The starting design was a nanobody modelled against a DUF3887 domain-containing protein from Mycolicibacterium bacteremicum, with its CDR2 lying mainly on the target's helices and its CDR1 and CDR3 on the strands and C-terminal loop. All structures and binding outcomes described here are predictions, with no measured affinities behind them.

Target sequence: MPPTAAAEVAPDQVALSTLDEIVRGDFPAAAAEFNPTMKMFLSPPALQQSWDMYQQMFGRYVSHGMPENIARGDATVVNVPLQMAQRPGQFRLTVQPDGSVASLTFLREGVPVP

Starting nanobody: QVQLQESGGGLVQPGGSLRLSCAASGSISDDDQVGWYRQAPGKQREPVAISVMVWFPTYAEPVKGRFTISRDNAQNKVYLQMNSLKPEDTAVYYCWLHGGSTVTESWGQGTQVTVSS

Predicted starting complex, target first:
Amino acid sequence: MPPTAAAEVAPDQVALSTLDEIVRGDFPAAAAEFNPTMKMFLSPPALQQSWDMYQQMFGRYVSHGMPENIARGDATVVNVPLQMAQRPGQFRLTVQPDGSVASLTFLREGVPVP
Amino acid sequence: QVQLQESGGGLVQPGGSLRLSCAASGSISDDDQVGWYRQAPGKQREPVAISVMVWFPTYAEPVKGRFTISRDNAQNKVYLQMNSLKPEDTAVYYCWLHGGSTVTESWGQGTQVTVSS
């Protein structure tokens, strides 16, 4: 069923939706797309604490740049430049073919995708 | 693939300390998640300490305040400092690496920690 198979959410849209949920403070929604492994080590309270600490170091969130998709096997790494009040950063998300999130990190500028 | 090798396990009395080390065969990136899991006899493998981001460790409730994870990306090493050890900490401890960008998991072979008088 080719038309039906094409209805999956695009990885960049998953990343931007997740970032929006984080920025709005809806950490349960942001974590809802995590795969089981991610849910095990990055709970909504842990995600909130990590975002709060990131903003302490980088300044408050201002905006984001254009997402960039990087293929890694059948998964997609989405890198989203972040404009933070004190220094730039990166929001990095790995999206599996089923649309679930396998990785989420807040990074300093310049960390390459491995 | 990154290969992981643990060391530092052994027999220690209750209240004692051990430091586990994990050597990675390749580079550990800032966007990699690294950590320690453990498995006691008859139990499921469980997370103990995870460095979710370079600057953000998380800990299982039973080990909070007693265990400290650290990592040295320049040396491709991950550590677990275990203080105030209790008999219930007895388990095989596994180093774990989850490649953020590669969606791969690497596990060490495990190192036995036994806390007994």
């Amino acid at each position: 069923m080719p038309p039906t198979a094409a209805a999956e959410v695009a990885p960049d849209q998953v990343a931007l939706s997740t970032l929006d949920e984080i920025v709005r403070g809806d950490f349960p929604a942001a974590a809802a797309e995590f795969n089981p492994t991610m849910k095990m080590f990055l709970s909504p309270p842990a995600l909130q604490q990590s975002w709060d600490m990131y903003q302490q170091m980088f300044g408050r969130y201002v905006s984001h740049g254009m997402p960039e998709n990087i293929a890694r096997g059948d998964a997609t790494v989405v890198n989203v430049p972040l404009q933070m009040a004190q220094r730039p950063g990166q929001f990095r998300l790995t999206v599996q073919p089923d649309g679930s999130v396998a990785s989420l990190t807040f990074l300093r500028e310049g960390v390459p995708v491995p | 693939q990154v290969q992981l090798q643990e060391s530092g396990g052994g027999l220690v009395q209750p209240g004692g300390s051990l430091r586990l080390s994990c050597a990675a065969s390749g580079s550990i990136s800032d966007d990699d998640q690294v950590g320690w899991y453990r498995q006691a006899p008859g139990k499921q493998r469980e997370p103990v300490a995870i460095s979710v981001m370079v600057w953000f460790p998380t800990y299982a409730e039973p080990v909070k305040g007693r265990f400290t994870i650290s990592r040295d990306n320049a040396q491709n090493k991950v550590y677990l400092q275990m203080n105030s050890l209790k008999p219930e900490d007895t388990a095989v401890y596994y180093c774990w690496l989850h490649g953020g960008s590669t969606v791969t998991e690497s596990w060490g072979q495990g190192t036995q920690v036994t806390v007994s008088s």

Residues are numbered sequentially along each chain, not by an antibody scheme. The binder's D30 and D31 paired with target arginines, its M53, W55 and F56 clustered around target S50, and its I50 and W96 met target F41. Each mutant was compared with the baseline, the best design up to that point.

The first swap, M53N, replaced a CDR2 methionine that lay against target S50, T105 and F106. The mutant was predicted to bind more weakly. The asparagine found no lasting partner, and binder V103 lost its contact with target A102. A short, polar amide probably could not fill the space between helix and strand as methionine had.

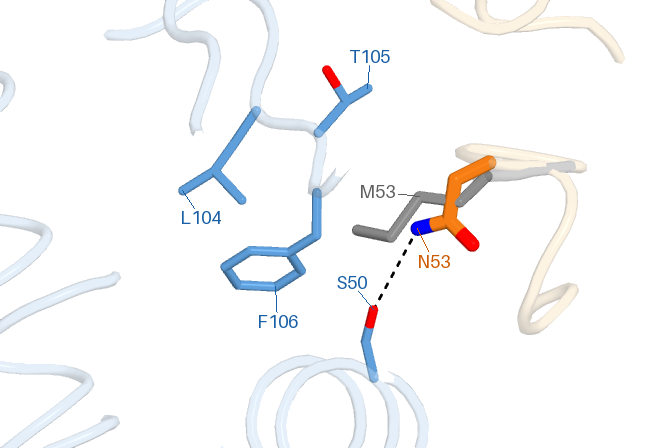
The M53N swap, with the old side chain in gray, the new one in orange and target S50, L104, T105 and F106 in blue. Here and below, any dashes link polar atoms that lie close in one sampled model; only those that persist from model to model count as bonds in the text.

In CDR1, D31Y exchanged an aspartate that formed a salt bridge with target R92 and also touched L107 and P114. Predicted binding was far weaker, and the nanobody could no longer be placed reliably on the target. Loss of the charge pair was a likely cause, perhaps compounded by the bulk of the ring.

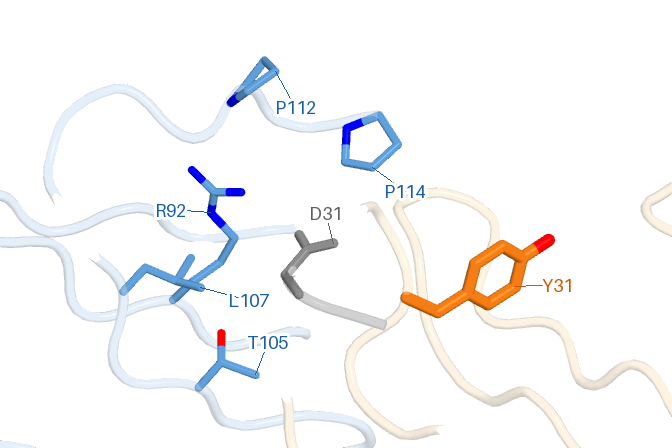
D31Y, overlaid on the baseline pose, near target R92, T105, L107 and P114.

W55F changed a CDR2 tryptophan that spanned the target's helical residues S50, M53, Y54 and M57 and reached F106 on a strand. The swap was predicted to destabilize the complex greatly, and no dependable binding geometry emerged. Phenylalanine is aromatic too, but its single ring presumably covered too little of this broad patch.

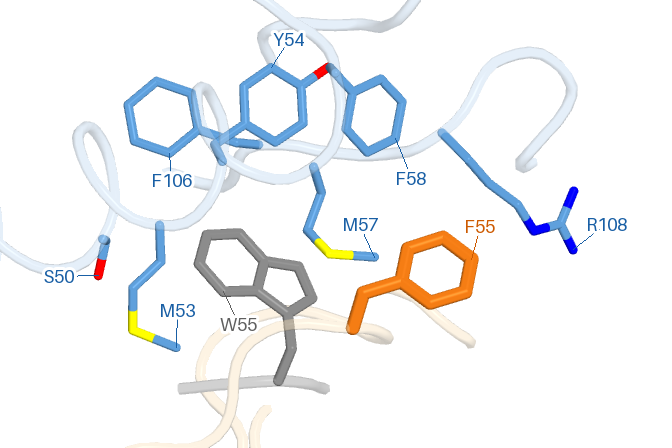
W55F among target S50, M53, Y54, M57 and F106.

At the base of CDR3, W96I put isoleucine in place of a tryptophan resting on target F41. This mutant was predicted to bind much more weakly, and its position on the target was uncertain. A compact, branched side chain may have been unable to reproduce the contact between two aromatic rings.

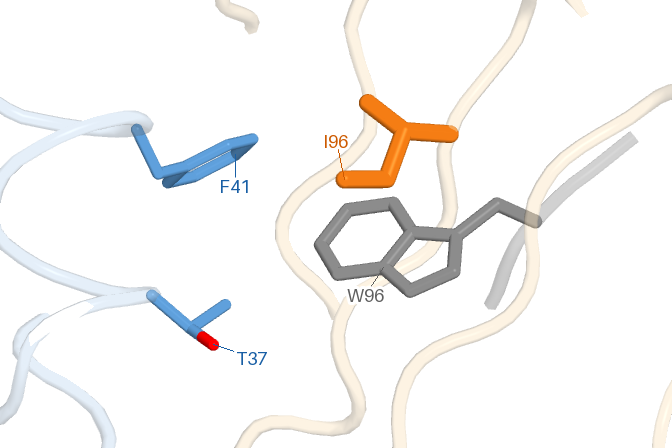
W96I beside target T37 and F41.

H98L altered a CDR3 histidine that only grazed target A102. Predicted binding was weaker. Leucine made similarly marginal contact, and although binder P47 now met target F41, W96 lost its hold on that ring and V103 left target A102. Added hydrophobicity alone seemed to offer nothing here while unsettling the packing nearby.

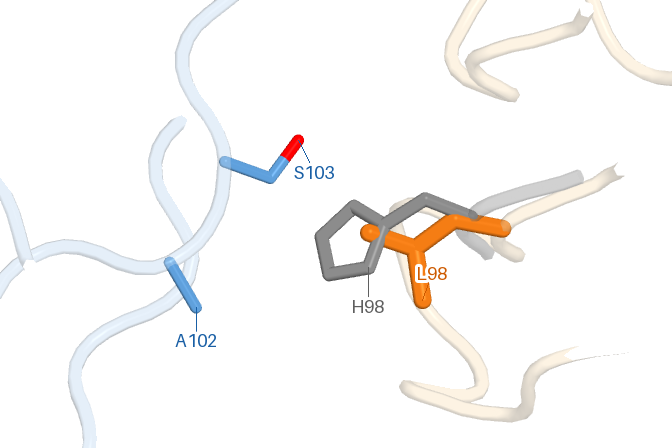
H98L next to target A102 and S103.

D31I returned to the aspartate paired with target R92, this time with an aliphatic side chain. The swap was predicted to destabilize the complex severely and gave no trustworthy model of the interface. Since isoleucine and tyrosine differ so much in shape, the missing negative charge was the simplest explanation for both results.

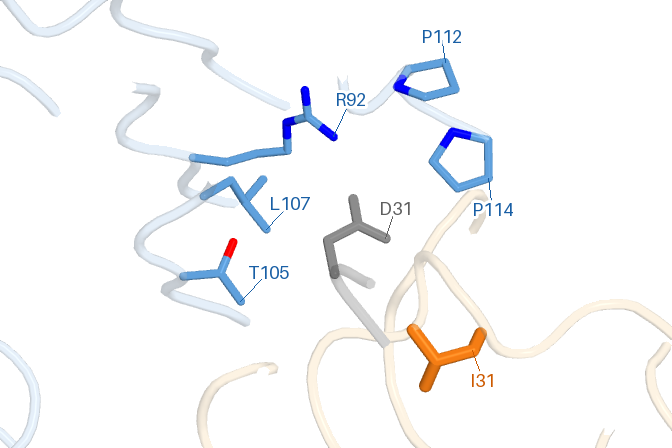
D31I, superimposed on the baseline pose, with target R92, T105, L107 and P114.

G100P replaced a CDR3 glycine whose backbone was hydrogen-bonded to target T94. Predicted binding was much weaker, with no well-defined arrangement of the two proteins. Proline lacks an amide hydrogen and cannot adopt many of the backbone angles open to glycine, so it may have disrupted the bond, the shape of the loop or both.

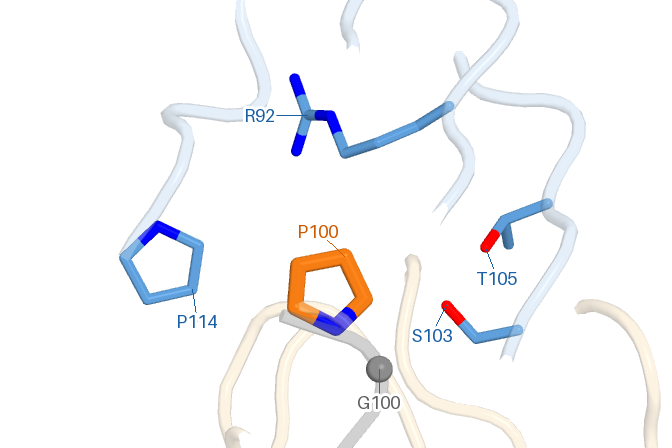
G100P near target R92, S103, T105 and P114.

With M53L, leucine took the place of the methionine against target S50, T105 and F106. The mutant was predicted to bind more weakly. Leucine kept those partners, but packing was lost between binder D31 and target R92, V52 and target L42, and V103 and target A102. Together with the asparagine result, this suggested that the site suited methionine's length and flexibility as well as its nonpolar character.

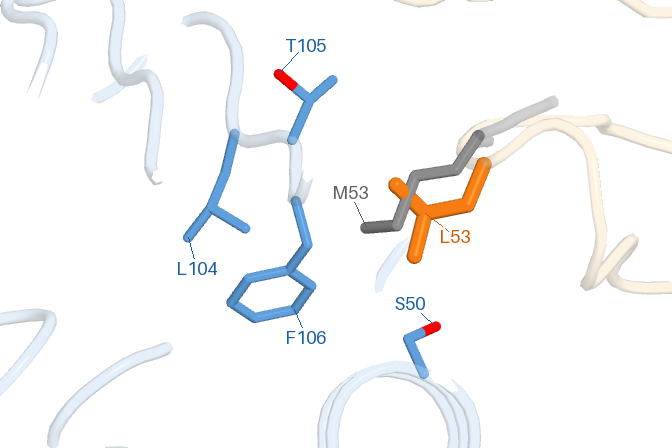
M53L against target S50, L104, T105 and F106.

D30N converted to an amide the CDR1 carboxylate that formed a salt bridge with target R108 and lay on V111. Predicted binding was far weaker, and the binding mode became uncertain. Because asparagine is almost the same size and shape as aspartate, the result pointed to charge as the important property.

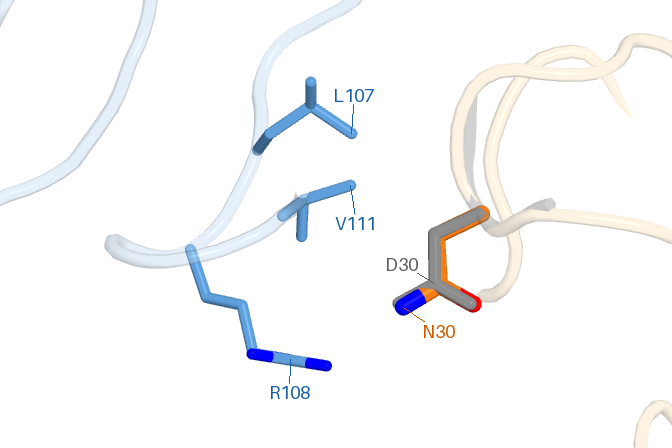
D30N, placed on the baseline pose, by target L107, R108 and V111.

H98F substituted phenylalanine for the histidine that skimmed target A102. The swap was predicted to stabilize the complex, and this mutant replaced the starting design as the baseline. The new ring settled onto A102, which binder V103 relinquished. Elsewhere, binder P47 gained contact with target F41, F56 reached target L42, and the backbone of S101 formed a hydrogen bond to target R72. A flat, nonpolar ring apparently covered the small alanine better than either polar histidine or branched leucine.

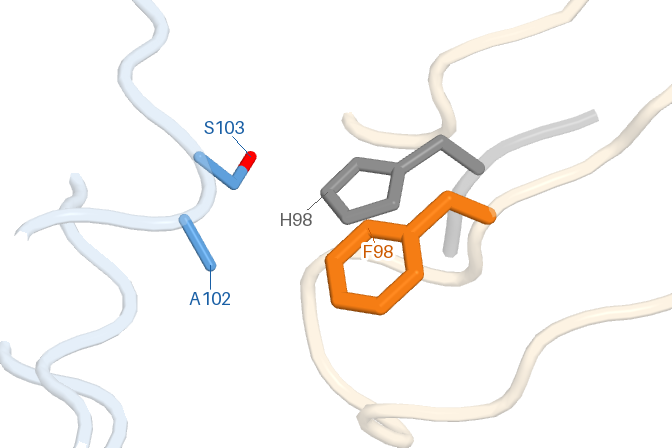
H98F alongside target A102 and S103.

On the baseline carrying F98, V52P changed a CDR2 valine in light contact with target F41, L42, L104 and T105. The mutant was predicted to bind far more weakly. Proline made no consistent contact, and binder F56 came away from target L42 and A46. The valine may therefore have mattered chiefly by allowing the loop shape that positioned its neighbours.

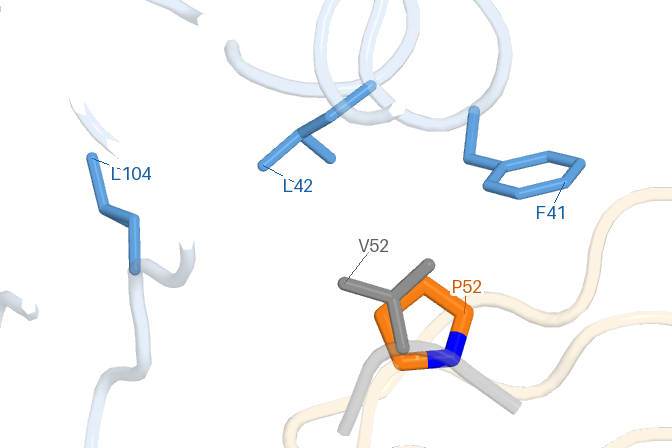
V52P with target F41, L42 and L104.

T102I replaced a CDR3 threonine that just brushed target R72 and P114. Predicted binding was much weaker, and no reliable complex was obtained. Such slight contacts did not explain so large an effect, although the hydroxyl might have helped to organize the loop.

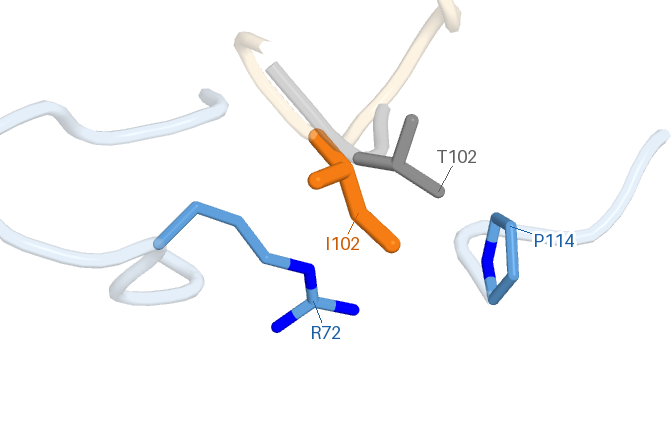
T102I, overlaid on the baseline pose, beside target R72 and P114.

One residue earlier, S101T added a methyl group to a serine that sat against target V113 and P114 and bonded through its backbone to R72. The swap was predicted to destabilize the complex greatly, leaving the nanobody's placement unresolved. Branching so close to the backbone could have crowded the target's C-terminal loop or distorted the hydrogen bond.

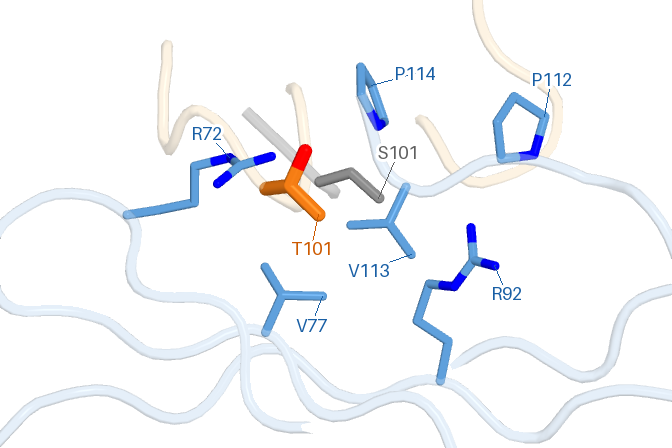
S101T, set on the baseline pose, among target R72, V77, R92, V113 and P114.

S29T made the same chemical change in CDR1, at a serine in glancing contact with target V111. This mutant was predicted to bind much more weakly. Threonine had no stable partner. Hydrogen bonds appeared from binder Q33 to target S103 and from T58 to the backbone of target F41, but D30, D31 and W55 lost contact with target V111, T105 and S50, respectively. The branched residue may have shifted CDR1 and, with it, the seating of the whole nanobody.

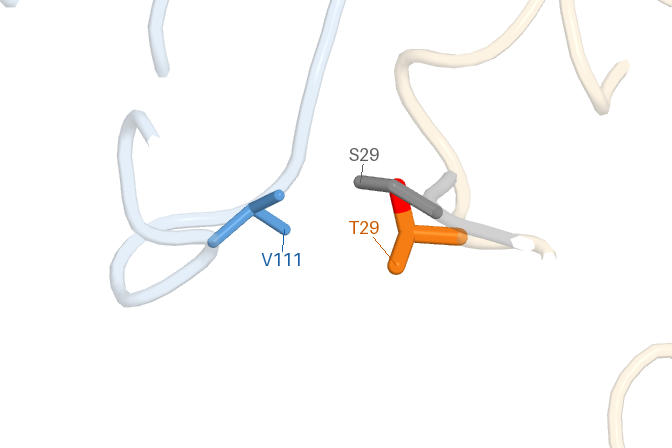
S29T near target V111.

T58V exchanged a hydroxyl for a methyl group on a CDR2 residue at the fringe of target F41. Predicted binding was stronger, and V58 joined F98 in the baseline. Valine still made only faint contact with F41, so the contacts did not account for the gain. A nonpolar group of the same size may simply have been better suited to the edge of that ring.

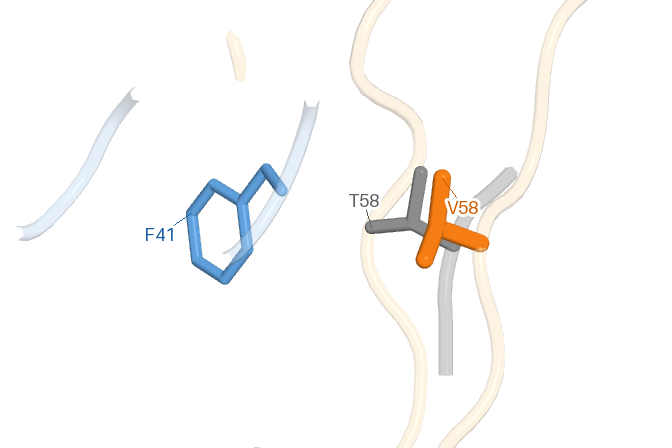
T58V beside target F41.

W55F was then tried on this newer baseline, where the tryptophan still covered target S50, M53, Y54, M57 and F106. The mutant was again predicted to bind far more weakly. Of those partners, phenylalanine retained only M57. Binder F56 also lost target L42, although F98 picked up target S103. The shrunken footprint supported the inference that the full indole was needed to bridge helix and strand.

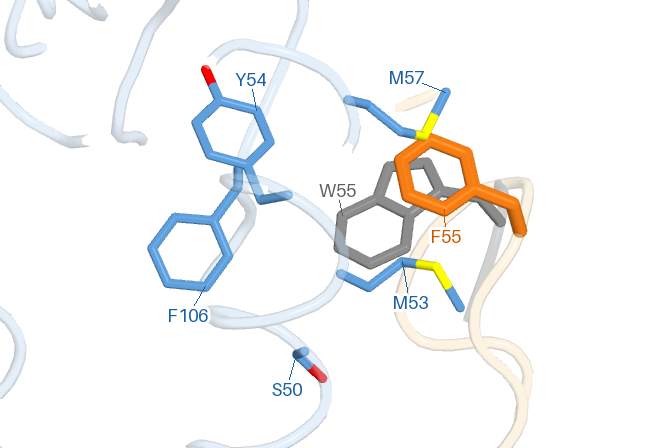
W55F facing target S50, M53, Y54, M57 and F106.

S29Y introduced tyrosine at the CDR1 serine that bordered target V111. The swap was predicted to stabilize the complex and was carried forward. The tyrosine lay against target P114, and binder F98 extended its contact to target S103. Aromatic rings pack well on proline, and tyrosine probably had the reach that threonine lacked, without its branch next to the backbone.

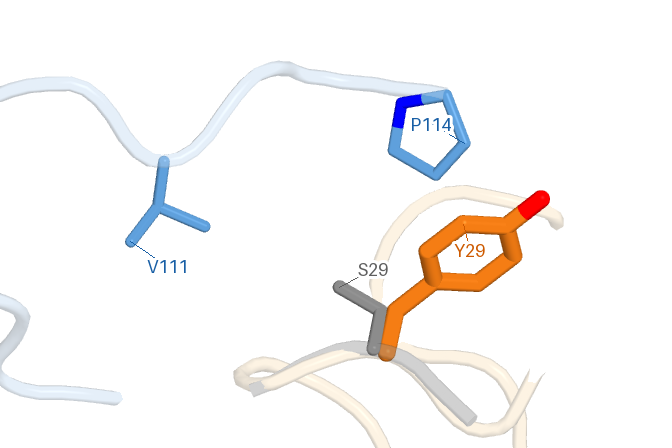
S29Y with target V111 and P114.

I50L moved the branch point of a CDR2 side chain that pressed on target F41. Predicted binding was far weaker. Leucine still touched F41, but binder V52 no longer did. That modest change hardly explained the size of the loss, though it hinted that the residues around F41 depended on a close fit with one another.

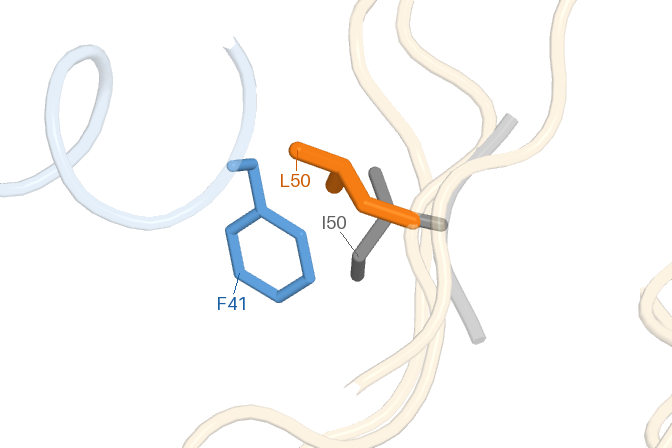
I50L against target F41.

The best design thus combined S29Y, T58V and H98F. It was predicted to bind far more tightly than the starting nanobody, and its interface was modelled with confidence.

Final nanobody: QVQLQESGGGLVQPGGSLRLSCAASGSIYDDDQVGWYRQAPGKQREPVAISVMVWFPVYAEPVKGRFTISRDNAQNKVYLQMNSLKPEDTAVYYCWLFGGSTVTESWGQGTQVTVSS

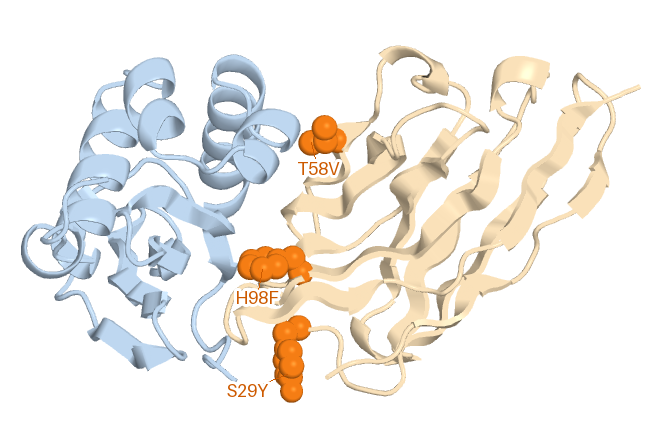
The final complex, with the target in pale blue, the binder in pale orange and the side chains introduced by S29Y, T58V and H98F as orange spheres.

For this target, the predictions favored aspartates at binder positions 30 and 31, opposite target R108 and R92, along with closely fitted hydrophobic groups. These were tryptophan at 55 and flexible methionine at 53 between helix and strand, and isoleucine at 50, valine at 52 and tryptophan at 96 around target F41. Binder F56 and the framework residues Y37 and P47 also lined the final interface but were never varied. In CDR3, glycine, serine and threonine at 100 to 102 were each preferred to the bulkier residue tried.

The predicted gains all came at positions that had made little contact: phenylalanine at 98 over target A102, tyrosine at 29 against target P114, and valine at 58 near target F41. The models argued against neutralizing either aspartate, shrinking either tryptophan, placing proline at 52 or 100, or putting threonine at 29 or 101. Even leucine, a seemingly conservative choice at 50 and 53, weakened predicted binding.